Researcher: The target is the Arf-GAP domain of human Stromal membrane-associated protein 1: QLILSKLLREEDNKYCADCEAKGPRWASWNIGVFICIRCAGIHRNLGVHISRVKSVNLDQWTAEQIQCMQDMGNTKARLLYEANLPENFRRPQTDQAVEFFIRDKYEKKKYYDKNAIAI

The starting antibody Fv, numbered sequentially along each chain, is: VH: QVQLVQSGAEVKKPGASVKVSCKASGYFFGRYSIHWVRQAPGQGLEWMGRINTLNGKTKYAPRLQDRVTMTRDTSTSTVYMELSSLRSEDTAVYYCARLGLYQVSPELEKAYWGQGTTVTVSS VL: DVVMTQSPLSLPVTLGQPASISCKSSQSLPSENSGSYLNWFQQRPGQSPRRLIYKVSDRSSGVPDRFSGSGSGTDFTLKISRVEAEDVGVYYCMQTFSDPYTFGQGTRLEIK

Modeller: All structures and binding changes here come from a computational model judging predicted interfaces, not from measurements.

Researcher: VH Gly30 grazes target Leu79, and VH Ser105 rests against target Tyr15. Say we introduce VH Gly30→Leu and Ser105→Asn. Gain, loss, or no real change in binding?

Modeller: A predicted gain, so this variant becomes the template for further substitutions. VH Leu30 brushes target Thr75 and Arg78, while VH Asn105 stays against target Tyr15. VH Phe28 moves onto target Glu11 and Asp12, and VH Arg31 gains a salt bridge to target Glu20. That rearrangement may be the benefit, though neither substitution can be credited alone.

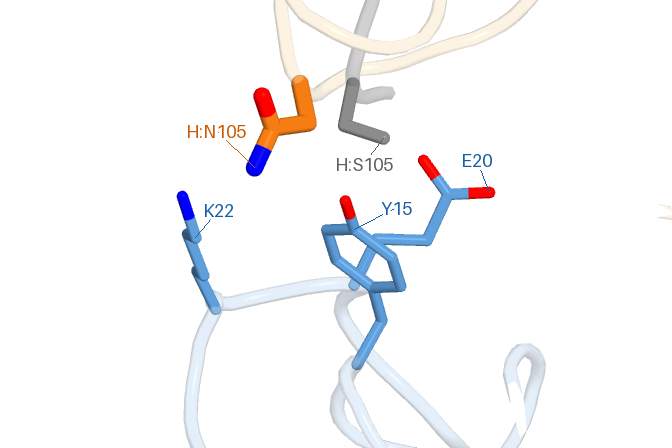
VH Ser105→Asn beside target Tyr15, Glu20 and Lys22, with the old side chain gray, the new one orange and target residues blue. Dashes in these pictures mark polar contacts in a single prediction; the text counts only contacts that most of the models share.

Researcher: VH Tyr102 lies against target Glu87, Asn88 and Arg90, and VH Val104 against target Glu20, Arg91 and Gln93. Could VH Tyr102→Gln and Val104→Trp, plus Leu30→Glu near target Thr75 and Arg78, cost some grip?

Modeller: Yes, the predicted grip loosens sharply. The binder shifts, with VH Glu30 only grazing target Leu79 and VH Gln102 target Phe89. VH Trp104 hydrogen-bonds to target Gln93 but leaves Arg91. Lost packing is a plausible cause.

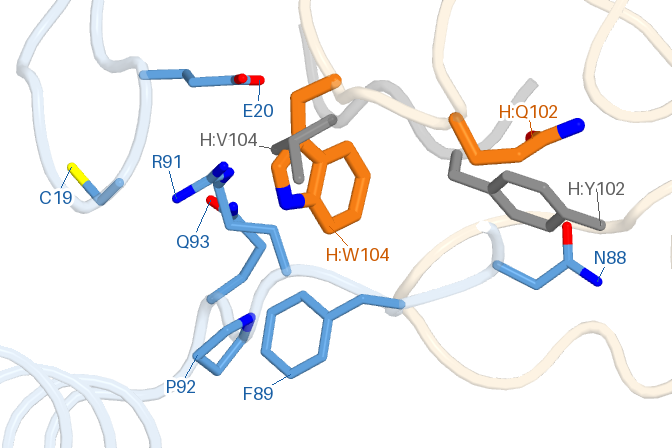
VH Val104→Trp and Tyr102→Gln with target Glu20, Asn88, Phe89, Arg91 and Gln93.

Researcher: VH Gln103 skims target Glu20, and VL Ser31 has no lasting contact. Characterise the effect of VH Gln103→Thr with VL Ser31→Asn.

Modeller: Neutral: predicted binding is essentially unaltered, and the template stays. The threonine still skims target Glu20 and the asparagine finds no steady partner.

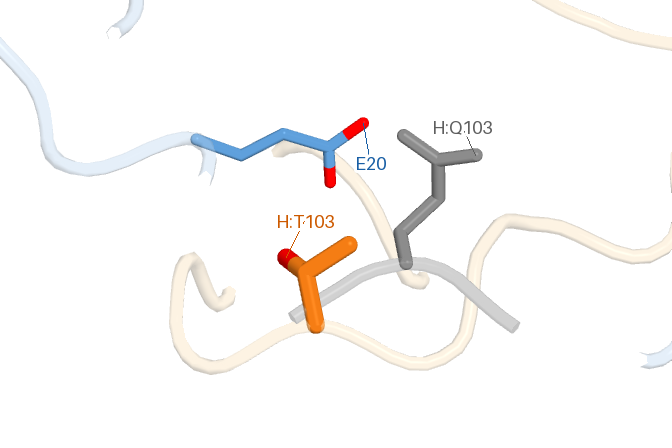
VH Gln103→Thr beside target Glu20.

Researcher: VH Ser33 hydrogen-bonds to target Glu87, and VH Val104 meets target Glu20, Arg91 and Gln93. Say we make VH Ser33→Glu and Val104→Tyr. Gain, loss, or no real change?

Modeller: A large predicted loss, with no reliable placement of the binder. Glutamate may repel target Glu87, and tyrosine may be too bulky for the valine's site.

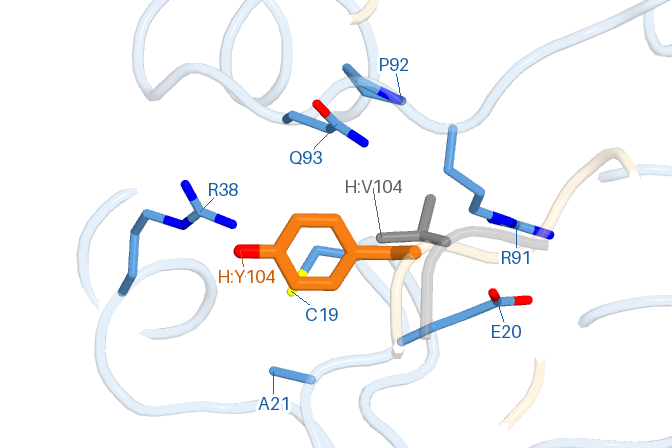
VH Val104→Tyr with target Glu20, Arg38, Arg91 and Gln93.

Researcher: Could VH Tyr102→Gly and Gln103→Arg weaken the hold, replacing the ring against target Glu87, Asn88 and Arg90 and the light touch on target Glu20?

Modeller: Yes, the modelled hold weakens. VH Arg103 forms a salt bridge with target Glu20 but sits near the like-charged Arg91, and VH Arg31 loses its own bridge to that glutamate. VH Gly102 makes only glancing contacts. The exchanged bridge probably cannot repay the missing ring.

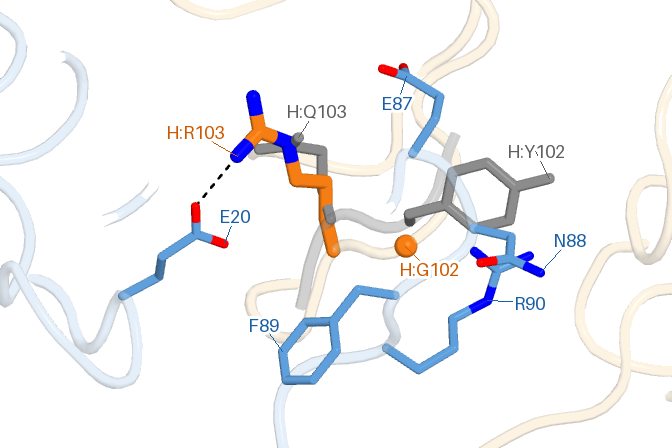
VH Tyr102→Gly and Gln103→Arg with target Glu20, Glu87, Asn88 and Arg90.

Researcher: VH Gln103 skims target Glu20, VH Leu108 leans on target Tyr15, and VL Tyr37 on target Asn88. Characterise VH Gln103→Trp and Leu108→Val with VL Tyr37→Gln.

Modeller: Strongly unfavourable: predicted binding suffers, and no dependable complex emerges. Shrinking two packing residues while adding bulk elsewhere may spoil the fit.

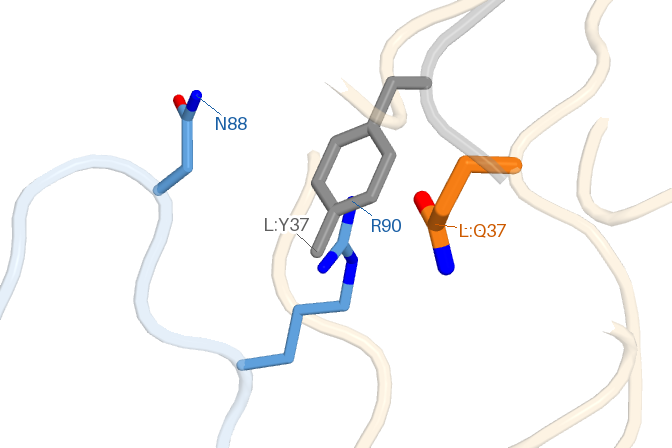
VL Tyr37→Gln beside target Asn88 and Arg90.

Researcher: Say we engineer VH Gln103→Lys, beside target Glu20, and VH Val104→Thr, where valine meets target Glu20, Arg91 and Gln93. Gain, loss, or neither?

Modeller: A large computed loss, leaving the binding geometry uncertain. Threonine has nearly valine's shape, so its polar hydroxyl may be unwelcome, but the lysine could equally be responsible.

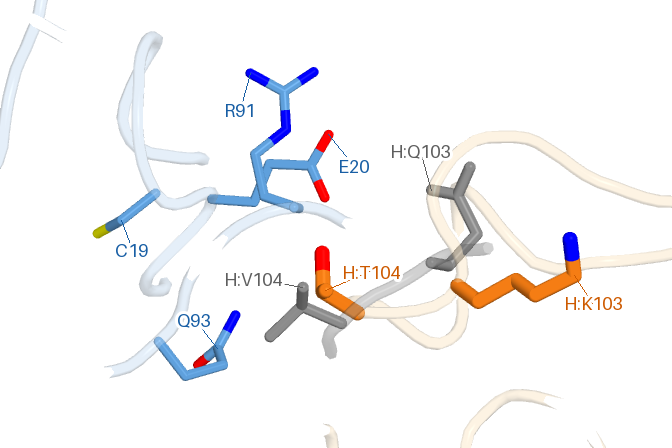
VH Val104→Thr and Gln103→Lys with target Cys19, Glu20, Arg91 and Gln93.

Researcher: VH Tyr102 and Val104 contact the target loop spanning Glu87 to Gln93, and VL Gly35 grazes its Arg90. Could VH Tyr102→His and Val104→Glu with VL Gly35→Glu cost some grip?

Modeller: Yes, the predicted grip loosens greatly. VH His102 hydrogen-bonds to the backbone of target Glu87, VH Glu104 forms a salt bridge with target Arg90, and VL Glu35 lies against that arginine. However, VH position 104 loses its backbone bond to target Glu20, and VH Glu107 its bonds to target Tyr15 and Lys22. Those losses appear to outweigh the new pairings.

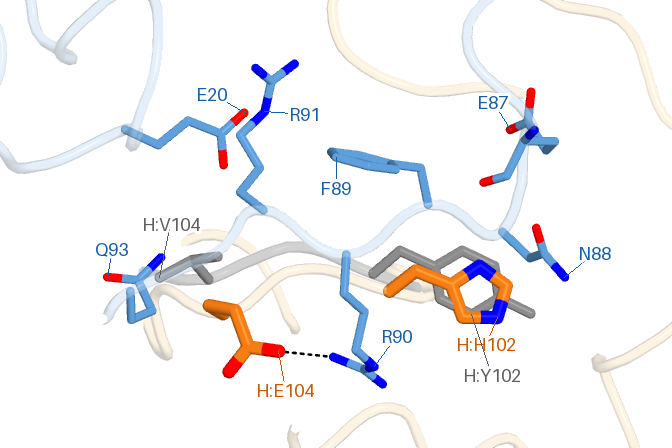
VH Tyr102→His and Val104→Glu with target Glu20, Glu87, Arg90 and Gln93.

Researcher: VL Pro30 has no steady contact, and VH Gln103 just reaches target Glu20. Characterise VH Gln103→Thr with VL Pro30→Glu.

Modeller: Favourable: predicted binding improves, and this becomes the template. VH Thr103 settles against target Glu20. VL Glu30 has no steady partner, but VL Tyr37 and Thr96 gain hydrogen bonds to target Asn88, and VL Lys55 no longer holds its charge close to target Arg90. Since the threonine is neutral in its earlier pairing, the glutamate may help indirectly.

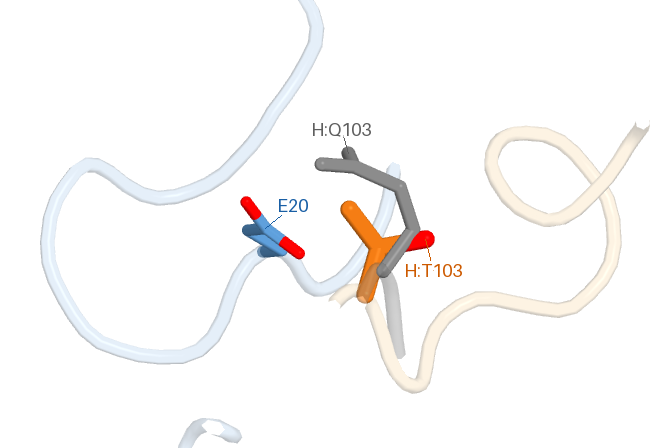
VH Gln103→Thr next to target Glu20.

Researcher: Say we make VH Tyr32→Asn, VH Ala111→Asp and VL Ser31→Asn, all at positions without steady target contact. Gain, loss, or no real change?

Modeller: No real change is predicted, so the template stands. None of the new residues engages the target. VH Tyr102 gains a backbone hydrogen bond to target Arg91, while VH Lys57 and Asn105 lose bonds to the target backbone, perhaps an even trade.

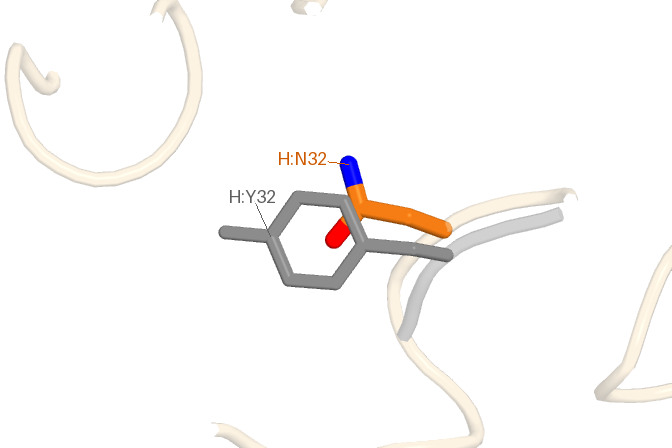
VH Tyr32→Asn, with no target residue close enough to draw.

Researcher: Could just VH Tyr32→Asn and Ala111→Asp, at those same non-contacting positions, loosen the grip?

Modeller: No, the expected grip stays about as before, as does the template. Both remain unengaged and much the same trade occurs, suggesting that VL Ser31→Asn matters little here.

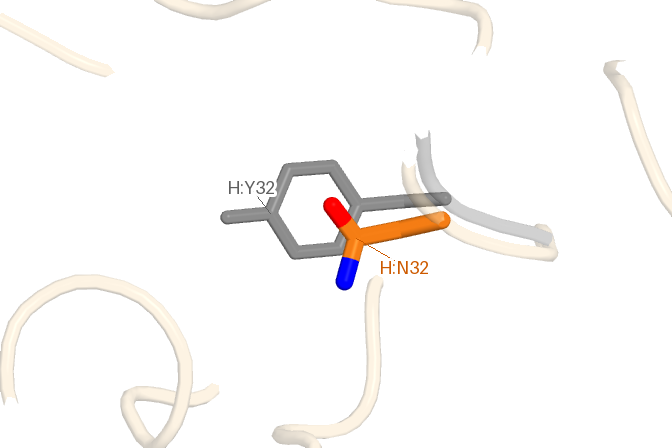
VH Tyr32→Asn, without any target residue in drawing range.

Researcher: The backbone of VH Leu30 now hydrogen-bonds to target Arg78, and VH Asn105 bonds to the backbone of target Glu20. Characterise reverting them, VH Leu30→Gly and Asn105→Ser.

Modeller: Unfavourable: predicted binding suffers badly. VH Ser105 keeps its bond and touches target Tyr15, but VH Gly30 merely grazes target Leu79. VH Phe28 leaves target Glu11 and Asp12, and VH Leu54 leaves target Arg78. Leucine may position its loop better than flexible glycine, though the two substitutions are never separated.

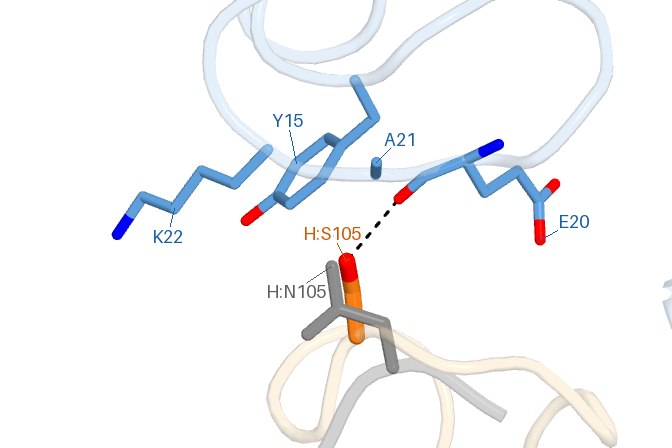
VH Asn105→Ser with target Tyr15, Glu20, Ala21 and Lys22.

Researcher: Neither VH Glu109 nor VL Ser31 steadily contacts the target in the template. Say we introduce VH Glu109→Ala and VL Ser31→Asn. Gain, loss, or neither?

Modeller: A large predicted loss, with no trustworthy pose. The asparagine is tolerated in earlier variants, which points to the alanine. The template's contacts don't explain it, although VH Glu109 does pair with target Arg90 in the starting design.

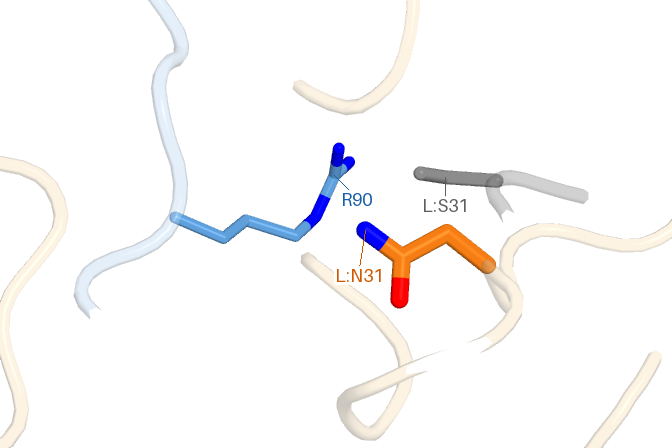
VL Ser31→Asn with target Arg90.

Researcher: Could VH Tyr32→Asn with VL Ser31→Asn and Ser60→Asp cost some grip? None of the old residues has a lasting target contact.

Modeller: No, the predicted grip tightens, and all three enter the template. They make no steady contacts themselves. VH Tyr102 gains packing against target Phe89 and a backbone bond to Arg91, while VL Tyr37 loses its hydrogen bond to target Asn88. Neutral variants also gain that backbone bond, so the contacts offer no clear explanation, and the aspartate's share is not isolated.

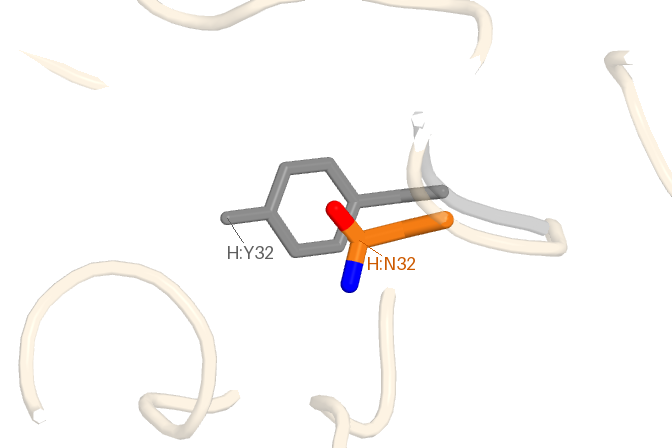
VH Tyr32→Asn, with no target residue near enough to show.

Researcher: VH Arg31 forms salt bridges with target Asp12 and Glu20, VH Glu107 bonds to target Tyr15 and Lys22, and VL Tyr37 rests on target Asn88 and Arg90. Characterise VH Arg31→Asn and Glu107→Trp with VL Tyr37→Val.

Modeller: Very unfavourable: computed binding suffers, and the binder cannot be placed reliably. Removing two complementary charges and an aromatic contact probably strips away too much at once.

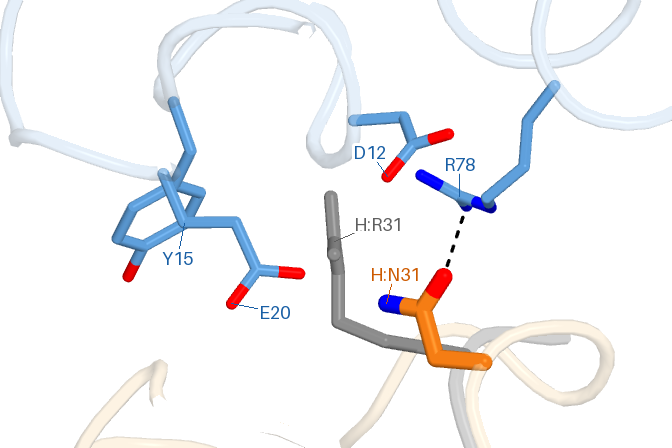
VH Arg31→Asn with target Asp12, Tyr15, Glu20 and Arg78.

Researcher: VH Leu101 grazes target Glu20, and VH Asn105 contacts target Tyr15 and the Glu20 backbone. Say we make VH Leu101→Arg and Asn105→Gln. Gain, loss, or no real change?

Modeller: No real change in predicted binding, so neither is kept. VH Gln105 preserves both contacts and reaches target Lys22. VH Arg101 takes over the salt bridge to target Glu20 from VH Arg31 while approaching target Arg78 and Arg91, so it probably adds little net attraction.

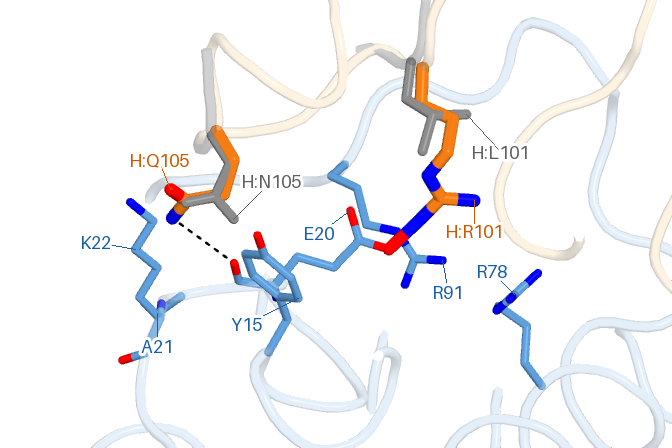
VH Asn105→Gln and Leu101→Arg with target Tyr15, Glu20, Lys22, Arg78 and Arg91.

Researcher: Which design is best overall?

Modeller: The one carrying VH Gly30→Leu, Tyr32→Asn, Gln103→Thr and Ser105→Asn with VL Pro30→Glu, Ser31→Asn and Ser60→Asp. Its interface is confidently modelled, and it is predicted to bind far better than the start: VH: QVQLVQSGAEVKKPGASVKVSCKASGYFFLRNSIHWVRQAPGQGLEWMGRINTLNGKTKYAPRLQDRVTMTRDTSTSTVYMELSSLRSEDTAVYYCARLGLYTVNPELEKAYWGQGTTVTVSS VL: DVVMTQSPLSLPVTLGQPASISCKSSQSLENENSGSYLNWFQQRPGQSPRRLIYKVSDRDSGVPDRFSGSGSGTDFTLKISRVEAEDVGVYYCMQTFSDPYTFGQGTRLEIK

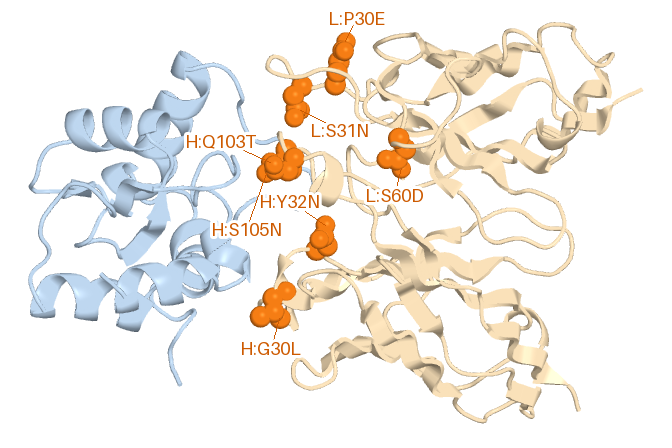
The final complex, with the target pale blue, the binder pale orange and side chains that differ from the start as orange spheres.

Researcher: What does this target want from a binder?

Modeller: The predictions favour matched charges: VH Arg31 facing target Asp12 and Glu20, VH Glu107 facing target Lys22, and VH Arg50, supported by the small, polar VH Ser33, facing target Glu87. They favour aromatic rings at VH 102 and VL 37 against target Asn88 and Arg90, and a compact, nonpolar valine at VH 104. VH Leu108 and an amide at VH 105 suit target Tyr15, while leucine at VH 30 accompanies VH Phe28 packing against target Glu11 and Asp12.

They disfavour every variant replacing VH Tyr102, Val104 or Glu109, and show no gain from variants adding a positive charge near target Glu20. Because the substitutions come in groups, these preferences for individual positions remain inferences.